The binder covers a surface of a bacterial uracil-DNA glycosylase-like protein that is built largely from loops, with exposed hydrophobic side chains and backbone groups bordered by basic residues. The binder itself is a helical miniprotein of 66 residues.

Target sequence: MGYVNSFEPAVDENSKILILGSMPGVESLRQYQYYAHRRNAFWKIMFELLEEEYTEDYELRLNMALKNSIALWDVIRVCQREGSLDSNIKDEEANDFNVFFNKYQGIRHVFFNGKKAYDIFGKKVGFDFEGIRFTRLGSTSPAHAVKFEKKMNDWAQIARALNE

Starting binder sequence: DLPSNIAWASAERHAYFLSRGQFDEARALIEKVRRAAEAMPDPEDKQYLRMVVESLEDLLEDAEAQ

Predicted structure:
């Protein structure tokens, strides 16, 4: 138990959308990799939606996301947590999204990976960013126990947003 | 695999109970999943089902608050 810090964003000047989780899980923090838990559907969904060749190589995963104009980050900068579940997050401090959106002005659509990310963002940051759309998606976490196809149907919104 | 099938079936049944306001049934279901989690021999499967239990508890709490 103790304070944990989230990751630096995976982002560049070509990014059009931002995907936000609430906070990296324990396995992600251990490996210093976004969505590292083997049962997390995130990467499988990304490769399917973007029609990219599947790989377990993290650097290639990040490059694939960035190549497709997708930025990754989390809402929480620092918090107290025990375990991997969002329900165990306490004393959360959010990242500075005013600075972030001013720096990466190509980002016009934010998707939340799960309800907790959405709720914390609304509470700590708010949605008052002109010209930016905010959309909640069902969590890719294994704790969100729905079959892969249902997660894919929900996340298909990402592909549509990239073509707008 | 067995833990995933338990998780999927339980989540569907849980959602059904919540949609009908059957909160005692939802709570009983959570306890069944908890027992299944503790019975798993593989530590990763055990932790996986424990994560599912916590998620189901959160959903029940949210539903009861409405």
């Amino acid at each position: 138990m103790g304070y944990v810090n989230s990751f630096e964003p995976a982002v560049d000047e070509n990014s059009k959308i931002l995907i936000l989780g609430s906070m990296p899980g324990v396995e992600s923090l251990r490996q210093y990799q976004y969505y590292a838990h083997r049962r997390n559907a995130f990467w499988k969904i990304m490769f399917e939606l973007l029609e990219e060749e599947y790989t377990e190589d993290y650097e290639l995963r990040l490059n694939m996301a960035l190549k497709n104009s997708i930025a990754l980050w989390d809402v929480i900068r620092v918090c107290q947590r025990e375990g991997s579940l969002d329900s165990n997050i306490k004393d959360e401090e959010a990242n500075d999204f005013n600075v972030f959106f001013n720096k990466y002005q190509g980002i016009r659509h934010v998707f939340f990976n799960g309800k907790k990310a959405y709720d914390i963002f609304g509470k700590k940051v708010g949605f008052d960013f002109e010209g930016i759309r905010f959309t909640r998606l069902g969590s890719t976490s294994p704790a969100h126990a729905v079959k892969f196809e249902k997660k894919m149907n929900d996340w298909a919104q990402i592909a549509r947003a990239l073509n707008e | 695999d067995l833990p995933s099938n338990i998780a999927w079936a339980s989540a569907e049944r849980h959602a059904y109970f919540l949609s009908r306001g059957q909160f005692d049934e939802a709570r009983a279901l959570i306890e069944k999943v908890r027992r299944a989690a503790e019975a798993m021999p593989d530590p990763e499967d055990k932790q996986y089902l424990r994560m599912v239990v916590e998620s189901l508890e959160d959903l029940l709490e949210d539903a009861e608050a409405q």

At the start, binder helix 3 lies against the target's Pro142 to Ala145 loop segment and reaches target Leu85, Lys115, Arg38 and Arg39. Binder helix 1 meets target Arg39 and the stretch from Ala145 to Lys147. All structures and binding outcomes here are computed, not measured, and reflect how a structure prediction model rates each variant's interface. Each candidate is made from, and compared with, the best design so far, called the baseline.

## Candidate 1: position 4

Changing serine 4 to tyrosine in binder helix 1 is strongly favored by the calculation. Ser4 hydrogen-bonds to target Arg39, whereas Tyr4 rests against it, a pairing that suits an aromatic ring and arginine's flat guanidinium group. The binder also shifts. Its Tyr48 leaves Arg39 and hydrogen-bonds to the backbone of target Pro142, and its Tyr48 and Val52 settle against target Ala143. These gains appear to outweigh the loss of salt bridges from binder Glu44 and Asp45 to target Arg38 and Arg39. This candidate becomes the baseline.

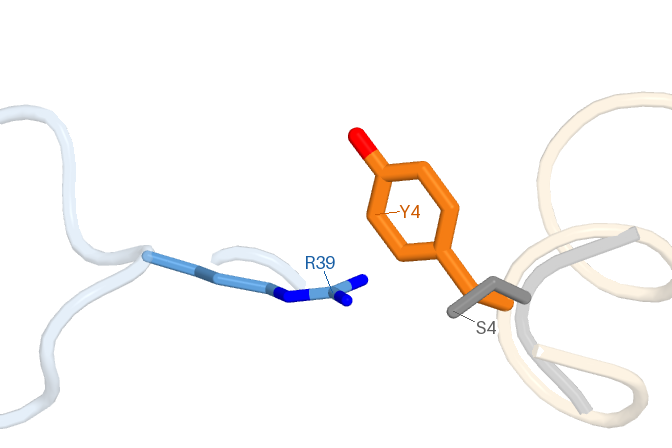
Serine 4 to tyrosine beside target Arg39, with the old binder laid onto the new pose, the old side chain in gray, the new one in orange and the target in blue. Throughout, dashed lines are the polar contacts of just the one model drawn; the text counts only contacts that most of the models share.

## Candidate 2: positions 1 and 58

Together, aspartate 1 to serine and aspartate 58 to glutamine are strongly disfavored. In the baseline, the binder's N-terminal Asp1 forms a salt bridge with target Arg39, and its Asp58 in helix 3 lies against target Lys115. The variant cannot be placed reliably on the target. Removing negative charge beside basic residues is a plausible cause, although neither change is tested alone.

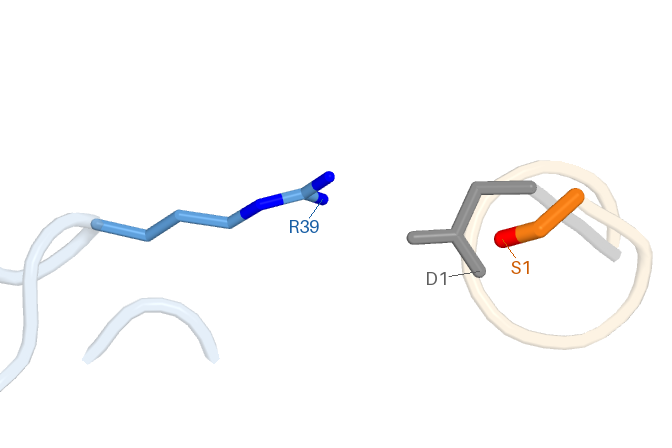
Aspartate 1 to serine near target Arg39, with the variant laid onto the baseline pose.

## Candidate 3: positions 50 and 59

Arginine 50 to lysine with leucine 59 to tyrosine, both in helix 3, is disfavored by the calculation. Lys50 keeps the contact with target Leu85, and Tyr59 adds a hydrogen bond to the packing that leucine makes with target His144. Binder Tyr4 gains a hydrogen bond to target Arg39, and binder Met51 meets Leu85. However, binder Ser55 loses its baseline hydrogen bond to His144, which may cost more than the new contacts return.

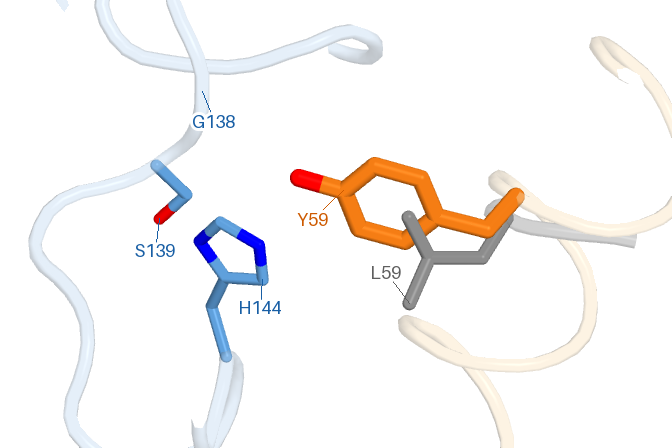
Leucine 59 to tyrosine, with target Gly138, Ser139 and His144.

## Candidate 4: position 50

Changing arginine 50 to threonine leaves predicted binding about the same. The long arginine lies against target Leu85, while the short threonine only grazes target Ser87. The arginine's contact therefore seems dispensable, and the baseline stays as it is.

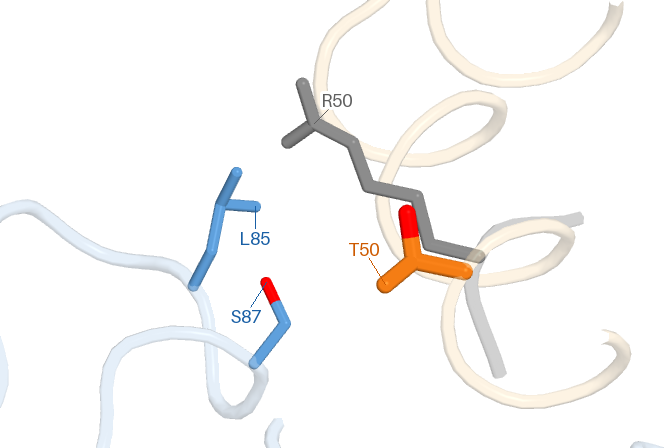
Arginine 50 to threonine, with target Leu85 and Ser87.

## Candidate 5: position 55

Serine 55 to histidine, in helix 3, is disfavored. The serine's hydrogen bond to target His144 gives way to packing against target Ala143 and His144. Binder Tyr48 also loses its contact with Ala143, and binder Leu59 its contact with His144, which suggests that the larger ring disturbs the fit of the helix against this loop.

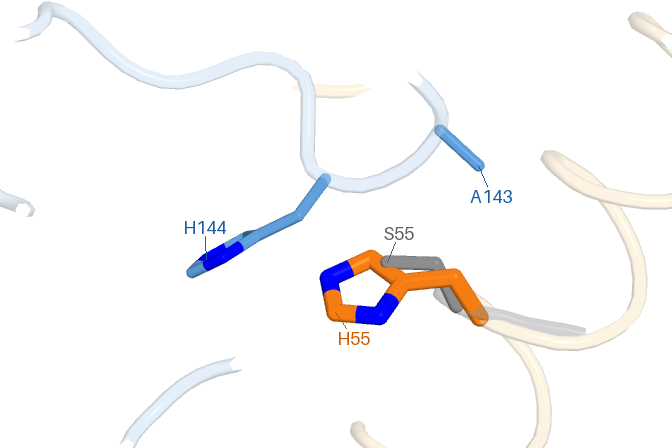
Serine 55 to histidine, with target Ala143 and His144.

## Candidate 6: position 55

Changing serine 55 to leucine is strongly disfavored, and the calculation finds no dependable arrangement of the complex. Leucine is bulkier than serine, and its side chain cannot hydrogen-bond to target His144. Taken with the histidine result, this points to a site that needs a small polar residue.

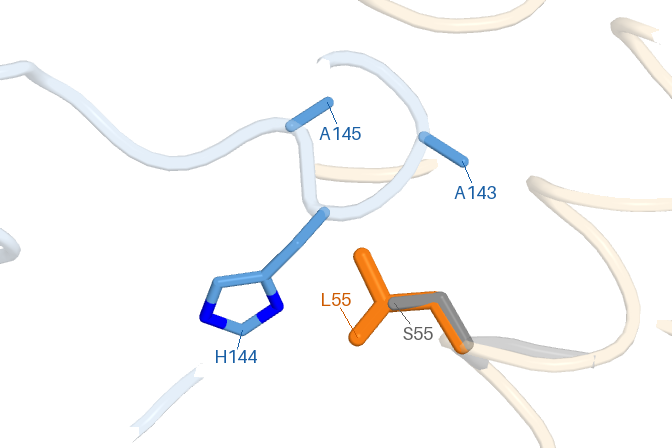
Serine 55 to leucine near target Ala143, His144 and Ala145, with the variant laid onto the baseline pose.

## Candidate 7: position 47

Glutamine 47 to tyrosine, early in helix 3, is neither favored nor disfavored. Gln47 only brushes target Leu85, whereas the ring lies against target Val26, Leu85, Asp86 and Ser87. Binder Arg50 also reaches Ser87, and binder Glu54 forms a salt bridge with target Lys116. The contacts do not explain why this broader interface brings no gain, and the change is not kept.

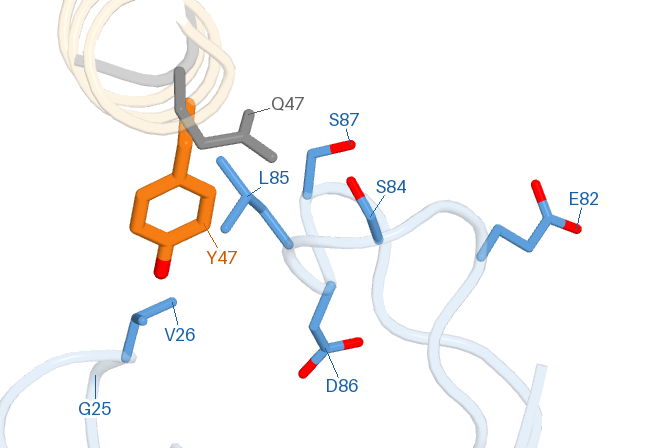
Glutamine 47 to tyrosine, with target residues including Val26, Leu85, Asp86 and Ser87.

## Candidate 8: positions 11 and 59

The pairing of alanine 11 to threonine and leucine 59 to methionine is favored by the calculation. Both positions keep their partners: Thr11 in helix 1 sits against target Ala145, and Met59 against target His144. Binder Met51 gains contact with target Leu85, while binder Asp1 loses its salt bridge to target Arg39. The slightly larger threonine or the flexible methionine may fit the loop more closely, but their contributions cannot be separated. Both enter the baseline.

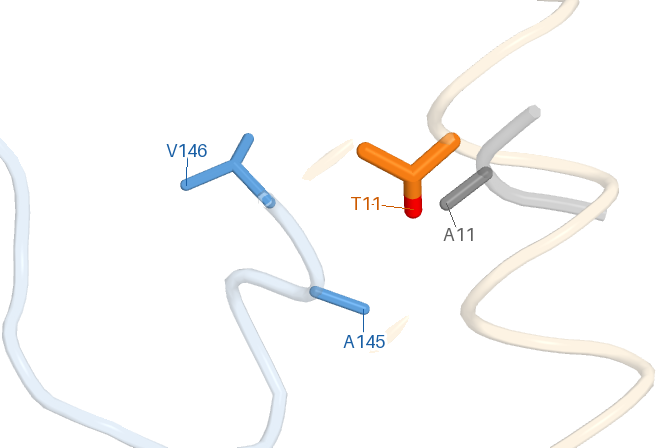
Alanine 11 to threonine, with target Ala145 and Val146.

## Candidate 9: position 61

Changing glutamate 61 to aspartate, near the end of helix 3, makes no appreciable difference to the calculation. The shorter acid gives up the salt bridge to target Lys115 and scarcely reaches it, and binder Arg50 and Met51 lose their packing with target Leu85. These contacts appear to contribute little. The baseline retains Glu61.

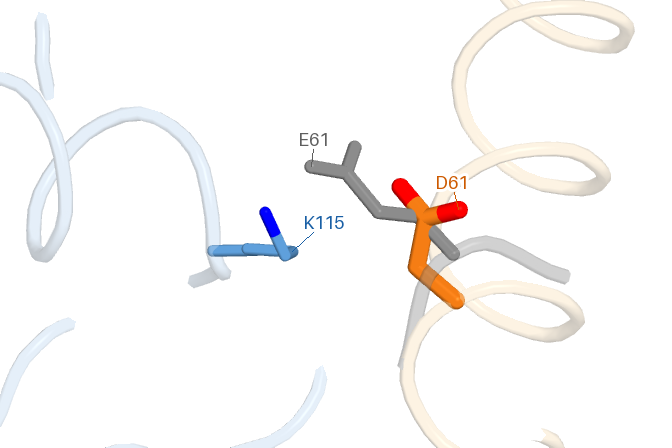
Glutamate 61 to aspartate, with target Lys115.

## Candidate 10: position 7

Alanine 7 to methionine, in helix 1, is strongly disfavored. Ala7 makes only glancing contact with target Ala145, yet with methionine there the binder has no reliable predicted position. There may be too little room for a long side chain, either against the target loop or within the binder itself.

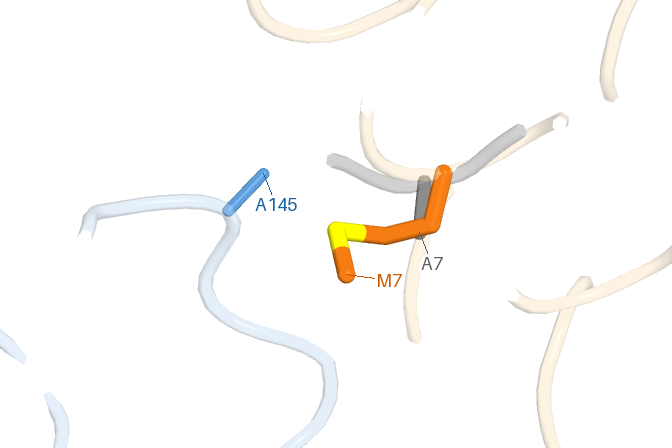
Alanine 7 to methionine, with target Ala145.

## Candidate 11: position 54

With glutamate 54 to serine, the calculation is essentially unmoved. In this baseline, Glu54 in helix 3 skims target Leu85, Asp86, Ser87 and Lys116, and serine makes no consistent contact at all. Such light contacts seem to cost little when removed. The change is not carried forward.

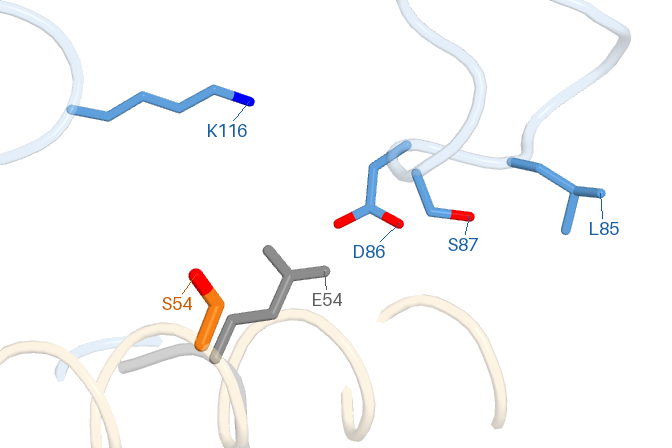
Glutamate 54 to serine, with target Leu85, Asp86, Ser87 and Lys116.

## Candidate 12: position 7

Changing alanine 7 to leucine is strongly disfavored by the calculation. A branched side chain replaces the methyl group beside target Ala145, and no trustworthy complex emerges. Because flexible methionine and branched leucine fare alike, size is a likelier cause than shape.

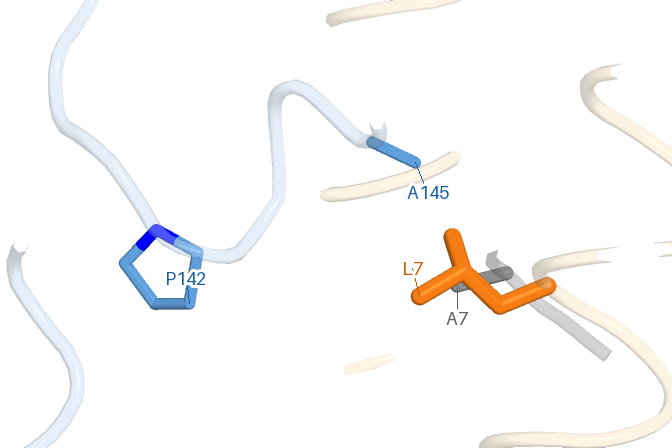
Alanine 7 to leucine, with target Pro142 and Ala145.

## Candidate 13: position 8

Tryptophan 8 to glutamine, in helix 1, is favored. Trp8 spreads across target Ala145, Val146 and Lys147, whereas Gln8 just reaches Ala145. Meanwhile, the salt bridge between binder Asp1 and target Arg39 returns. Removing the bulky indole may let helix 1 sit more comfortably, although the local contacts alone do not account for the gain. Gln8 joins the baseline.

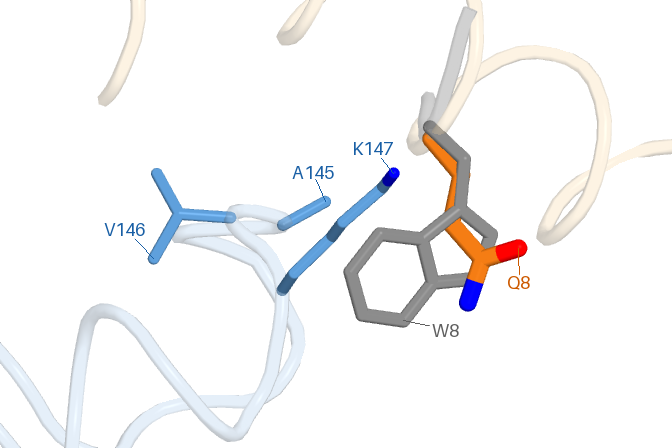
Tryptophan 8 to glutamine, with target Ala145, Val146 and Lys147.

## Candidate 14: positions 55 and 61

Serine 55 to glutamine, combined with glutamate 61 to leucine, is disfavored. Gln55 lies against target Ala143 and His144 without the serine's hydrogen bond, and binder Met59 comes away from His144. Leu61 loses the glutamate's packing and salt bridge with target Lys115. The pattern resembles that of histidine at position 55, making that site the likelier source of the penalty, though the changes are not separated here.

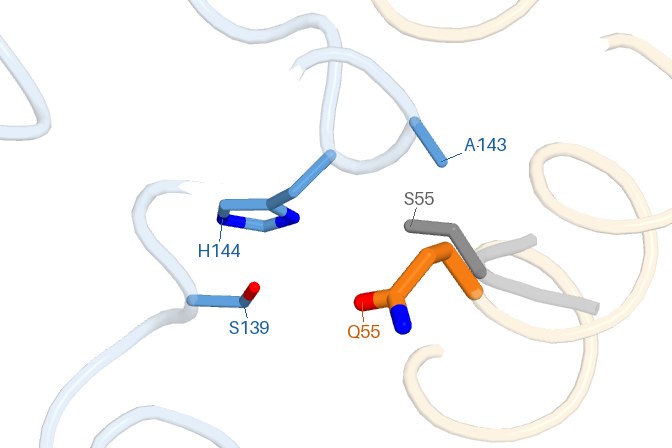
Serine 55 to glutamine, with target Ser139, Ala143 and His144.

## Candidate 15: position 11

Changing threonine 11 to asparagine is disfavored by the calculation. Asn11 keeps the contacts that threonine now makes with target Ala145 and Val146 and adds a hydrogen bond to the Ala145 backbone. Binder Glu54 also gains contact with target Ser87. The contacts offer no clear reason for the decline, but burying a polar amide against nonpolar side chains may cost more than the bond repays.

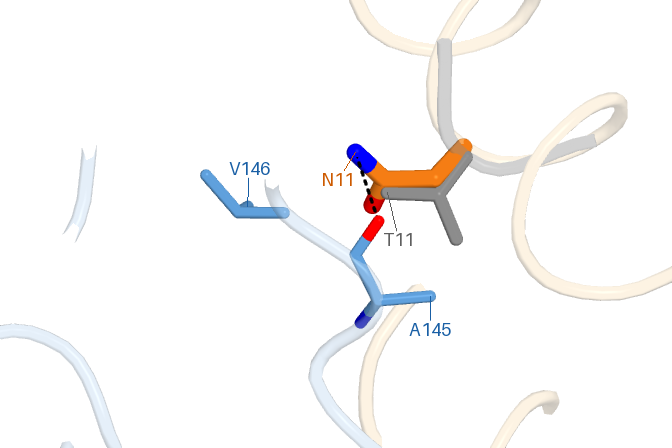
Threonine 11 to asparagine, with target Ala145 and Val146.

## Candidate 16: position 61

Glutamate 61 to aspartate, now in the baseline containing Gln8, is again neutral. Glu61 lies against target Lys115 and pairs with its charge, whereas Asp61 has no persistent target contact. The salt bridge may be worth little because water competes for exposed charges. Glu61 stays.

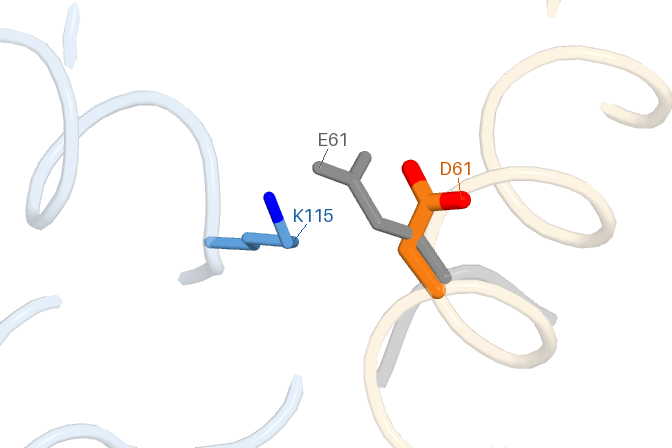
Glutamate 61 to aspartate, shown with target Lys115.

## Candidate 17: position 47

Changing glutamine 47 to methionine gives about the same predicted binding as the baseline. Faint contacts with target Gly83, Ser84 and Leu85 become firmer packing against Leu85. The hydrophobic match is chemically reasonable but, as with tyrosine, brings no evident benefit and is not adopted.

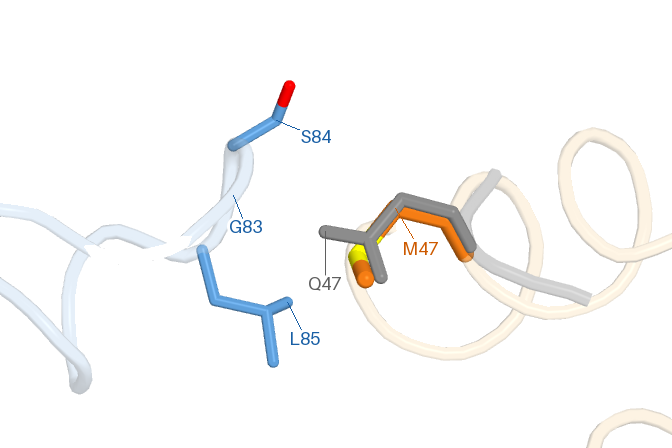
Glutamine 47 to methionine, with target Gly83, Ser84 and Leu85.

## Candidate 18: position 47

Glutamine 47 to threonine is neither favored nor disfavored by the calculation. Like glutamine, threonine makes only marginal contact with target Ser84 and Leu85, and it no longer reaches target Gly83. The position appears tolerant of aromatic, aliphatic and small polar side chains alike, and Gln47 remains.

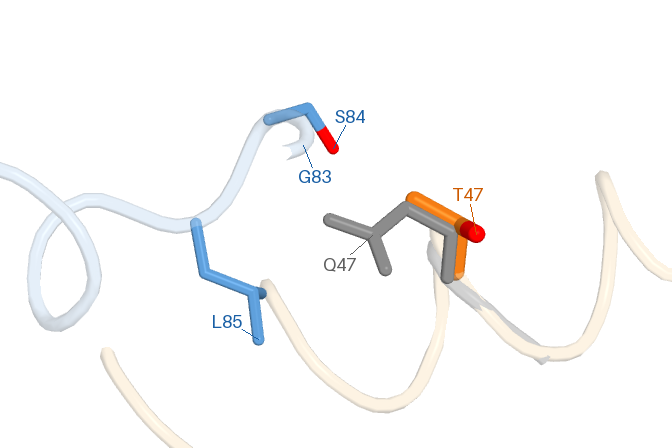
Glutamine 47 to threonine, with target Gly83, Ser84 and Leu85.

## The resulting design and the target's preferences

The best design overall is candidate 13, which the calculation strongly favors over the start. It carries serine 4 to tyrosine, tryptophan 8 to glutamine, alanine 11 to threonine and leucine 59 to methionine, and its interface is predicted with confidence.

Final binder sequence: DLPYNIAQASTERHAYFLSRGQFDEARALIEKVRRAAEAMPDPEDKQYLRMVVESLEDMLEDAEAQ

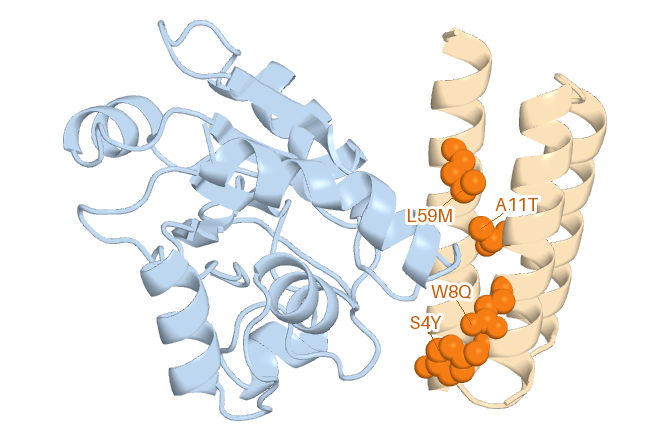
The whole final complex, with the target in pale blue, the binder in pale orange and the side chains that differ from the start as orange spheres.

Above all, the predictions favor a close fit to the target loop from Pro142 to Val146. Binder Tyr48 hydrogen-bonds to the backbone of target Pro142 and, with binder Met51 and Val52, covers target Ala143, although these binder positions are not varied. Target His144 is best served by a small hydrogen-bonding serine at binder position 55, with a nonaromatic hydrophobic residue at 59. In helix 1, the preferred residues are alanine at 7, glutamine over tryptophan at 8 and threonine over asparagine at 11. The gain from introducing Thr11 and Met59 is established only for the pair.

Around this loop, the predictions favor tyrosine at binder position 4 against target Arg39, along with acidic residues facing the basic border. Binder Asp1 pairs with Arg39, binder Asp58 and Asp62 lie against target Lys115, and Asp62 also pairs with target Arg136. Binder positions 47, 50, 54 and 61 tolerate the single changes tried, even though Glu54 hydrogen-bonds to target Asp86 and Ser87 in the final model. The predictions argue against enlarging position 7 or 55, removing the charges at 1 and 58 together, and assuming that an added contact or hydrogen bond is itself an improvement.